Q: The target is an SCP2 domain-containing protein from Actinomycetota: MAKYLTQEWLDEVVRLGQSFPERAGTSARMQYRITNMPAGVEDCWFYWVVDNGKLLEAKIGQDPDPDFTMVVSYADNRLVQEGSLDPNAAFMQGKMKVTGSMAKLMALMPLTASPDYKAIQEQIREITEY

The starting binder is a nanobody: QVQLVQSGGGLVQAGGSLRLSCAASVRLGPGIYVGWYRQAPGKQRELVADIDYDGDTYYADSGKGRFTISRDNAKNTVYLQMNRLKPEDTAVYYCHALYASGSLTEAWGQGTQVTVSS

Here is the predicted structure of the unmutated complex.
Amino acid sequence: MAKYLTQEWLDEVVRLGQSFPERAGTSARMQYRITNMPAGVEDCWFYWVVDNGKLLEAKIGQDPDPDFTMVVSYADNRLVQEGSLDPNAAFMQGKMKVTGSMAKLMALMPLTASPDYKAIQEQIREITEY
Amino acid sequence: QVQLVQSGGGLVQAGGSLRLSCAASVRLGPGIYVGWYRQAPGKQRELVADIDYDGDTYYADSGKGRFTISRDNAKNTVYLQMNRLKPEDTAVYYCHALYASGSLTEAWGQGTQVTVSS
């Protein structure tokens, strides 16, 4: 079990993502900014590095040169994480705002649409404490 | 299915300007990102600029400071204003929309040739 939005939680995400197959061209540096954190906590920043389909790292903090940034509230991101809010619906409703390179966002689609990615998301839910 | 119809383009001398237009078949509401890509002969298609519903923009380095993306929501149209054109801007330019319809989905315009002569 790992606490949501901590380095320990991100370490588990990377460990589970070690099983991703190589996918040439599926590469991006994805910054998250989680807004409206509980109890007046400052925004949570974390980022992911995907290299040819492999999840190389995930860290709390700001990437100095991200390809794109996803801005989403804590409440909305938790609903997506818990499986209660469809991420496509959240995107269409403007709850997940993306700034930066849309080309790099699209480059991740072979991974994020894959069955192995969806299976890992389910495993992450099982190990996540809130 | 979103359909994108492009207009504009053509031949222009270096230093000149062109405006590309992209009309969408549906209202460009929240969660729809529209952008411009280009593909020069022998090169891969590359992002030029994109814009979201709120008017937030992103520009690739190749056109930064010279190109401006904008939108007219009443006409469901996105524009790329290209100023101070250089021969290296010669390419086929494509309008692109990214949106969700069950899944994250793309639509592409038909392409328009831009040729910049020295």

Where do they meet?

A: The site spans helices, a strand and a loop of the target. With each chain numbered sequentially, binder Y33 in CDR1 and L98 and L104 in CDR3 cover a hydrophobic patch made of target F91, M102, M106 and M109. In CDR2, D52, D54 and D56 form salt bridges with target K97. All structures and binding outcomes here are predictions, with no measurements behind them.

Q: With the starting nanobody as the reference, does its Y33F mutation leave binding increased, decreased or unchanged?

A: Predicted binding is greatly decreased. The tyrosine rests against target F91, V98 and M102 and hydrogen-bonds to the V98 backbone. Phenylalanine lacks the hydroxyl, and the mutant has no reliable pose. One inference is that a ring here needs a polar tip to face that backbone.

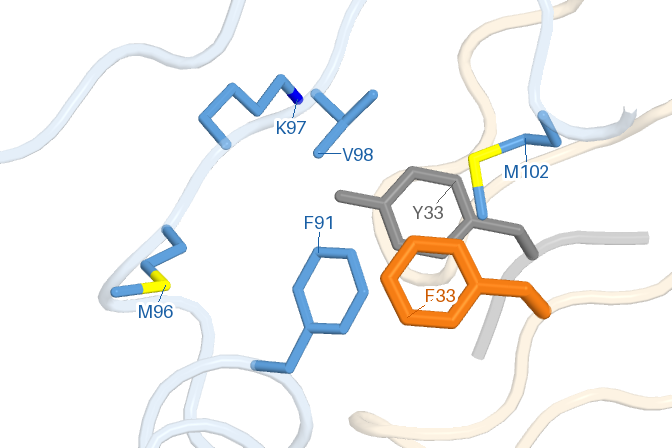
Y33F, with the old side chain in gray, the new one in orange, and target F91, V98 and M102 in blue. In every panel, a dashed line is a polar contact in that particular model; the text goes by what most predictions agree on, which may be fewer bonds.

Q: What does L104T do to complex formation?

A: Complex formation is predicted to be disfavoured. The leucine contacts target F91 and M109, which the shorter, more polar threonine may struggle to cover. The mutant's placement is uncertain.

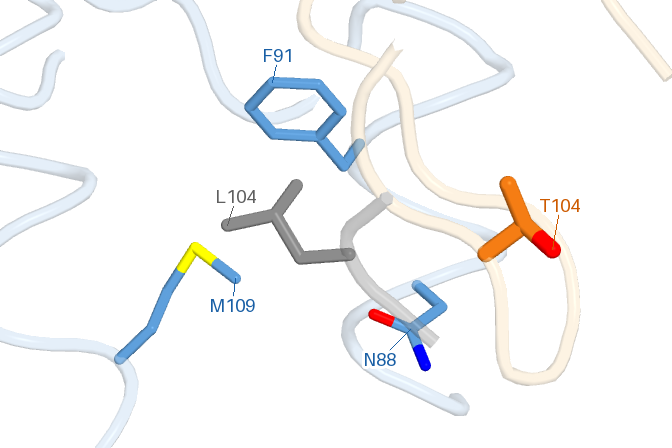
L104T laid onto the reference pose, beside target N88, F91 and M109.

Q: Is the L98I mutant expected to keep, gain or lose binding?

A: It is likely to lose binding. Binder L98 lies against target M102 and M106, while the mutant finds no dependable pose. Isoleucine is similarly hydrophobic but branches nearer the backbone, so shape may matter.

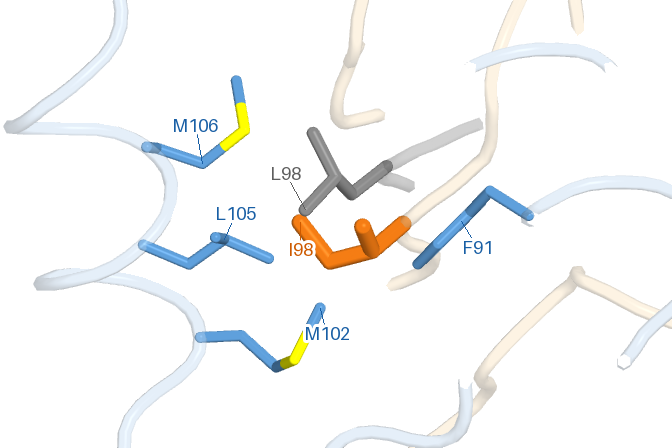
L98I among target F91, M102, L105 and M106.

Q: How would you classify the effect of L104K on binding?

A: Sharply decreased, by prediction. A charged side chain replaces the leucine touching target F91 and M109, and no clear binding mode emerges. Burying a charge on that nonpolar surface is probably costly.

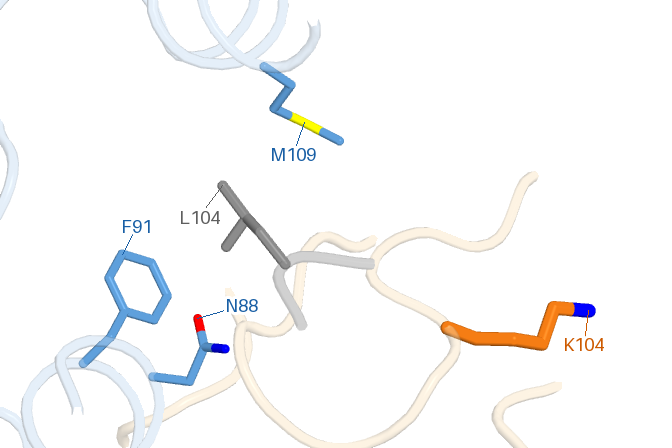
L104K laid onto the reference pose, near target N88, F91 and M109.

Q: How do Y53H and T105K together affect complex formation?

A: It is predicted to be disfavoured. Neither binder Y53 in CDR2 nor T105 in CDR3 touches the target consistently, and the mutant cannot be placed reliably. The contacts do not explain the loss.

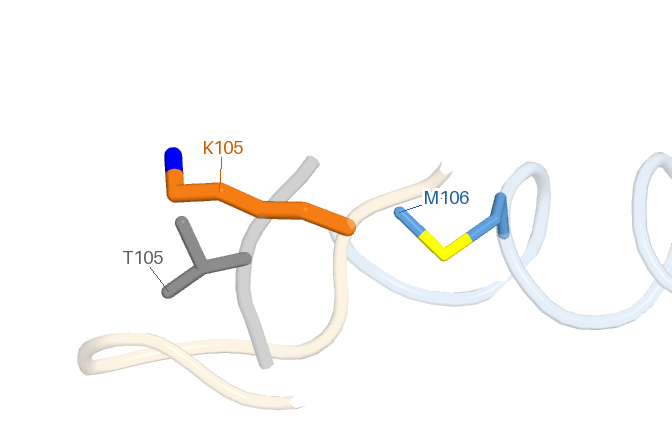
T105K near target M106.

Q: Should A100N keep, gain or lose binding?

A: It is likely to lose binding. This CDR3 alanine sits against target N88 and M92, where a larger, polar asparagine may fit poorly. The mutant's pose is unresolved.

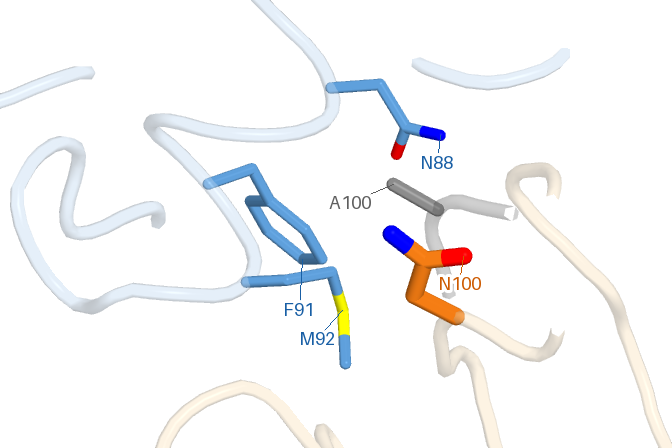
A100N beside target N88, F91 and M92.

Q: With G31F and T105K, is binding increased, decreased or unchanged?

A: Predicted binding is increased, and this mutant becomes the reference. In CDR1, G31 grazes target F91 and M92, whereas F31 makes no lasting contact. Binder K105 now brushes target M106.

The pose also shifts. Framework Y37 gains a hydrogen bond to the backbone of target M102, framework L47 meets target G100, and binder H96 reaches target M102. Binder D50, Y58 and A100 give up contacts with target M102, S101 and N88, respectively. The gain may come from this reseating, though the pair alone cannot show which mutation is responsible.

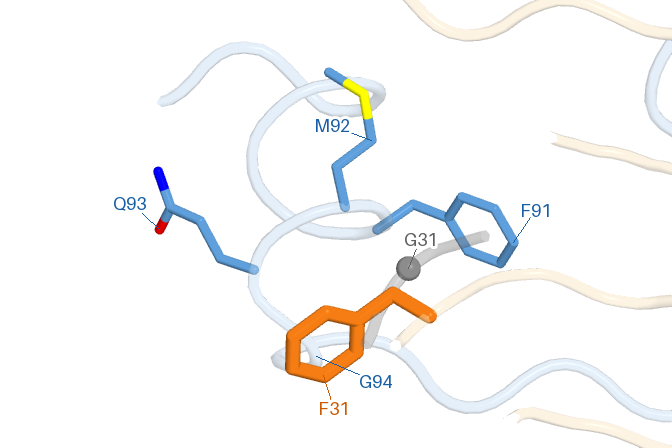
G31F near target F91, M92, Q93 and G94.

Q: What is the prediction for complex formation with H96W?

A: It is predicted to be strongly disfavoured. This CDR3 histidine fits against target M102 and A103. Tryptophan may be too bulky for the space, and the mutant has no convincing pose.

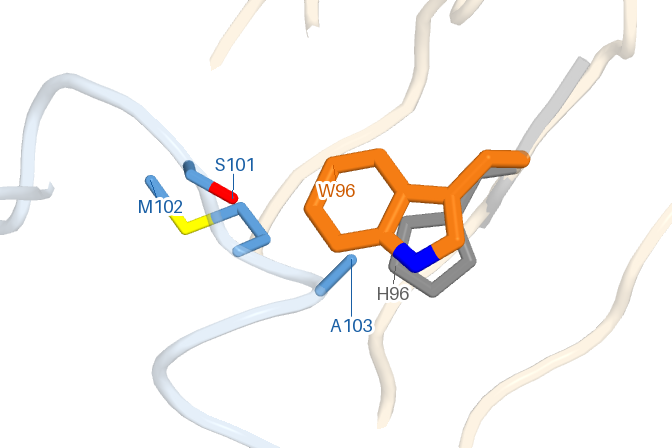
H96W laid onto the reference pose, beside target S101, M102 and A103.

Q: Does adding Y53H to this reference keep, gain or lose binding?

A: It is likely to gain binding, and the mutation is carried forward. Neither side chain holds a target contact, so the interface offers no explanation. Y53H also belongs to the earlier unfavourable pair, so its effect may depend on the surrounding sequence.

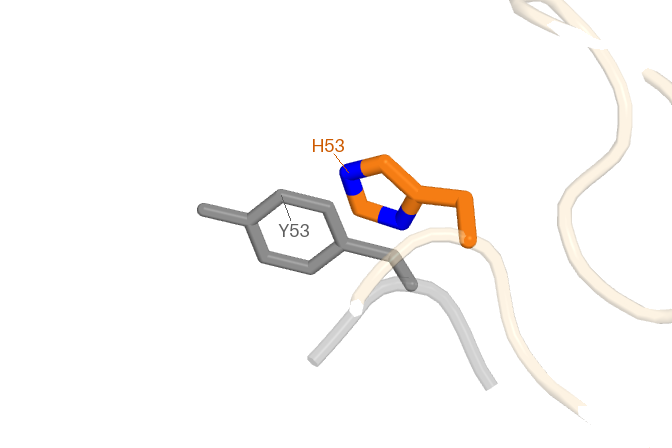
Y53H, with no target residue close enough to be drawn.

Q: How would you classify Y33S?

A: Binding is predicted to increase, and Y33S joins the reference. Serine only skims target M102, giving up the ring's packing and the hydrogen bond to target V98, while binder L104 gains contact with target N88. That hydrogen bond is therefore dispensable in this background. A small residue may let the loops settle, whereas the phenylalanine tried in the starting design keeps the bulk without the bond.

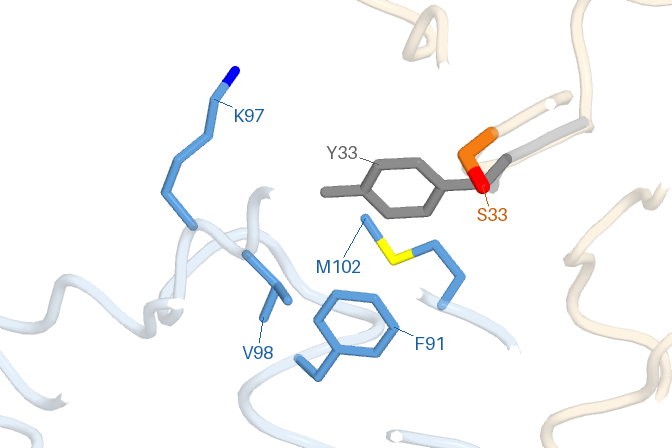
Y33S beside target F91, K97, V98 and M102.

Q: What does D52R do to complex formation?

A: It is predicted to be strongly disfavoured. The salt bridge to target K97 disappears, and arginine instead hydrogen-bonds to the backbone of target V98 and G100 and leans on M102. The pose moves, adding contacts with target N88, S101 and A103, but binder Y37 loses its hydrogen bonds to target S101 and the M102 and A103 backbone. The new contacts apparently cannot repay those losses.

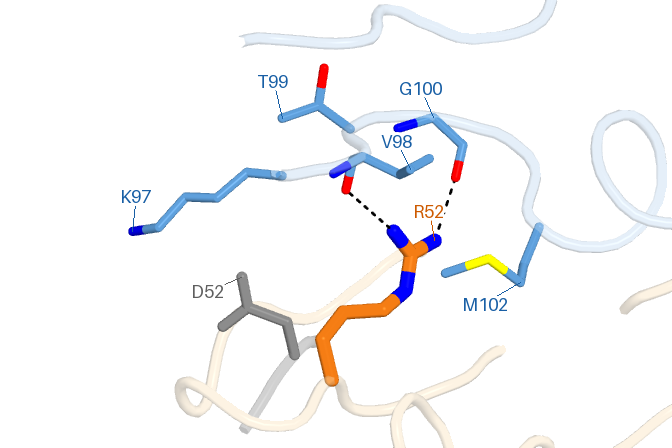
D52R near target K97, V98, G100 and M102.

Q: Is L104Y expected to keep, gain or lose binding?

A: It is likely to lose a great deal. Leucine contacts target N88, F91, M92 and M106, and tyrosine trades M92 for M109. The rigid ring may fit less well, though that trade hardly explains so large a drop.

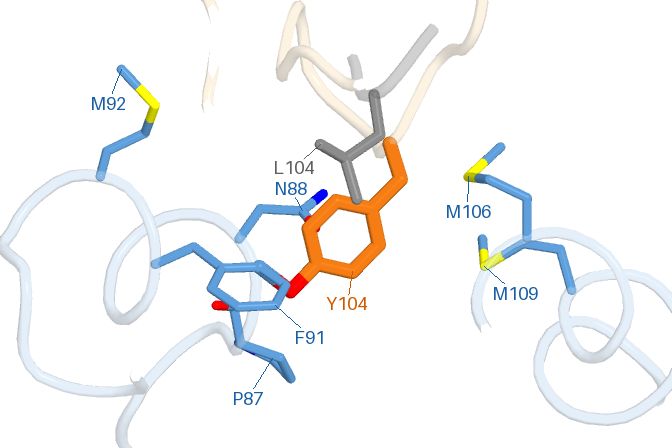
L104Y among target N88, F91, M92, M106 and M109.

Q: Does the reversion K105T leave binding increased, decreased or unchanged?

A: Predicted binding is about unchanged, and the reference retains K105. Either residue only brushes target M106. This suggests that G31F drives the earlier paired gain, although the background now differs.

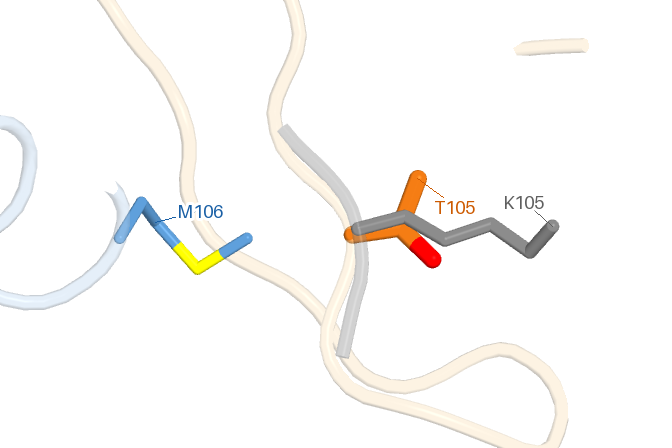
K105T near target M106.

Q: How does L104R affect complex formation?

A: It is predicted to be heavily disfavoured. Leucine's contacts with target N88, F91, M92 and M106 give way to an undefined pose. As with lysine, charge seems ill suited to this largely nonpolar patch.

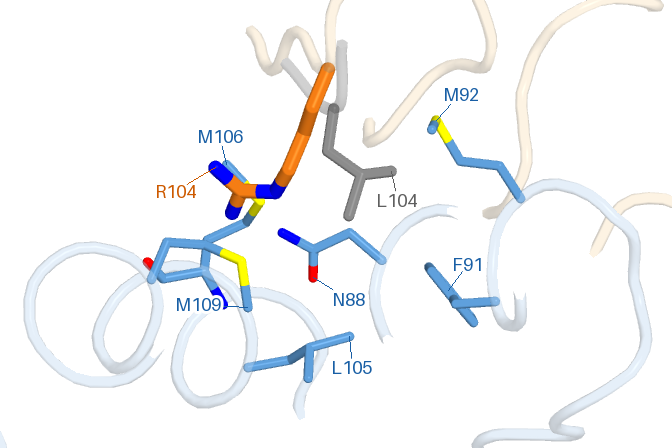
L104R laid onto the reference pose, among target N88, F91, M92 and M106.

Q: Should S103R keep, gain or lose binding?

A: It is likely to keep it, and the reference stays as it is. Both side chains at this CDR3 position make only glancing contact with target M92, which probably leaves room for arginine.

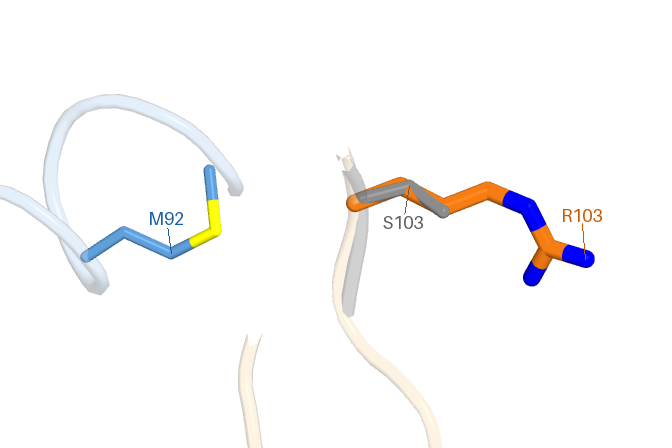
S103R beside target M92.

Q: How would you classify G29L combined with I32Y?

A: Predicted binding is greatly decreased. In CDR1, G29 has no regular target contact, while I32 rests on target F91. The mutant lacks a reliable pose. Tyrosine might crowd F91, or losing glycine might strain the loop, but the effects cannot be separated.

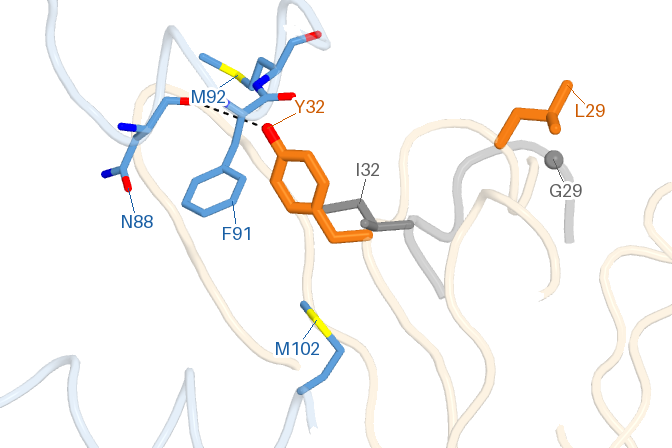
I32Y and G29L, with target N88, F91, M92 and M102.

Q: What do I32Y and S103P do to complex formation?

A: It is predicted to be strongly disfavoured. In the reference, these positions meet target F91 and, lightly, M92, but the mutant's placement is unclear. Suspicion falls on I32Y, shared by both pairs, yet it is never tried alone and proline could distort CDR3.

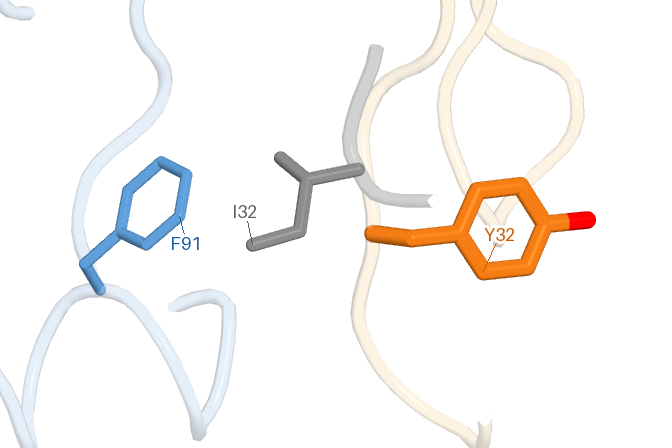
I32Y beside target F91.

Q: Which design is best overall?

A: The one carrying G31F, Y33S, Y53H and T105K is predicted to bind far better than the start, with moderate confidence in its interface: QVQLVQSGGGLVQAGGSLRLSCAASVRLGPFISVGWYRQAPGKQRELVADIDHDGDTYYADSGKGRFTISRDNAKNTVYLQMNRLKPEDTAVYYCHALYASGSLKEAWGQGTQVTVSS

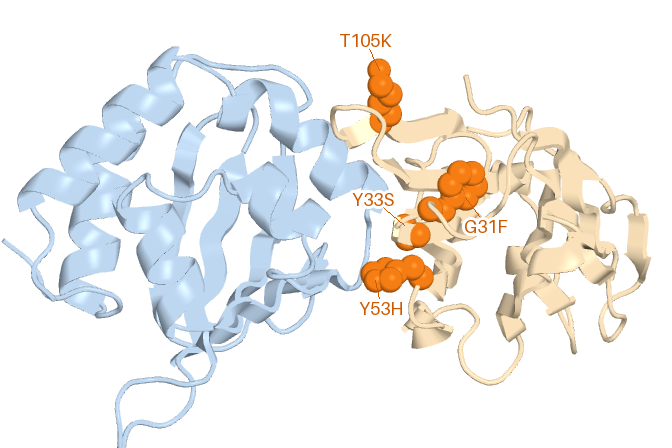
The final complex, with the target in pale blue, the binder in pale orange, and side chains that differ from the start as orange spheres.

Q: What does this target want from a binder?

A: The predictions favour compact hydrophobic side chains, binder I32, L98, A100 and L104, over target F91 and the nearby methionines, with leucine preferred to every alternative tried at 104. They favour acidic residues at binder 52 and 56 facing target K97. Along target G100 to A103, binder Y37 supplies hydrogen bonds and L47, Y58, H96 and W108 supply packing, while binder E106 lies against target M106.

In the shifted pose, they prefer serine to tyrosine at binder 33, and positions 103 and 105 allow some variation. They argue against positive charge at binder 52 or 104, extra bulk at 96 or 100, isoleucine at 98, phenylalanine at 33 and, less certainly, tyrosine at 32.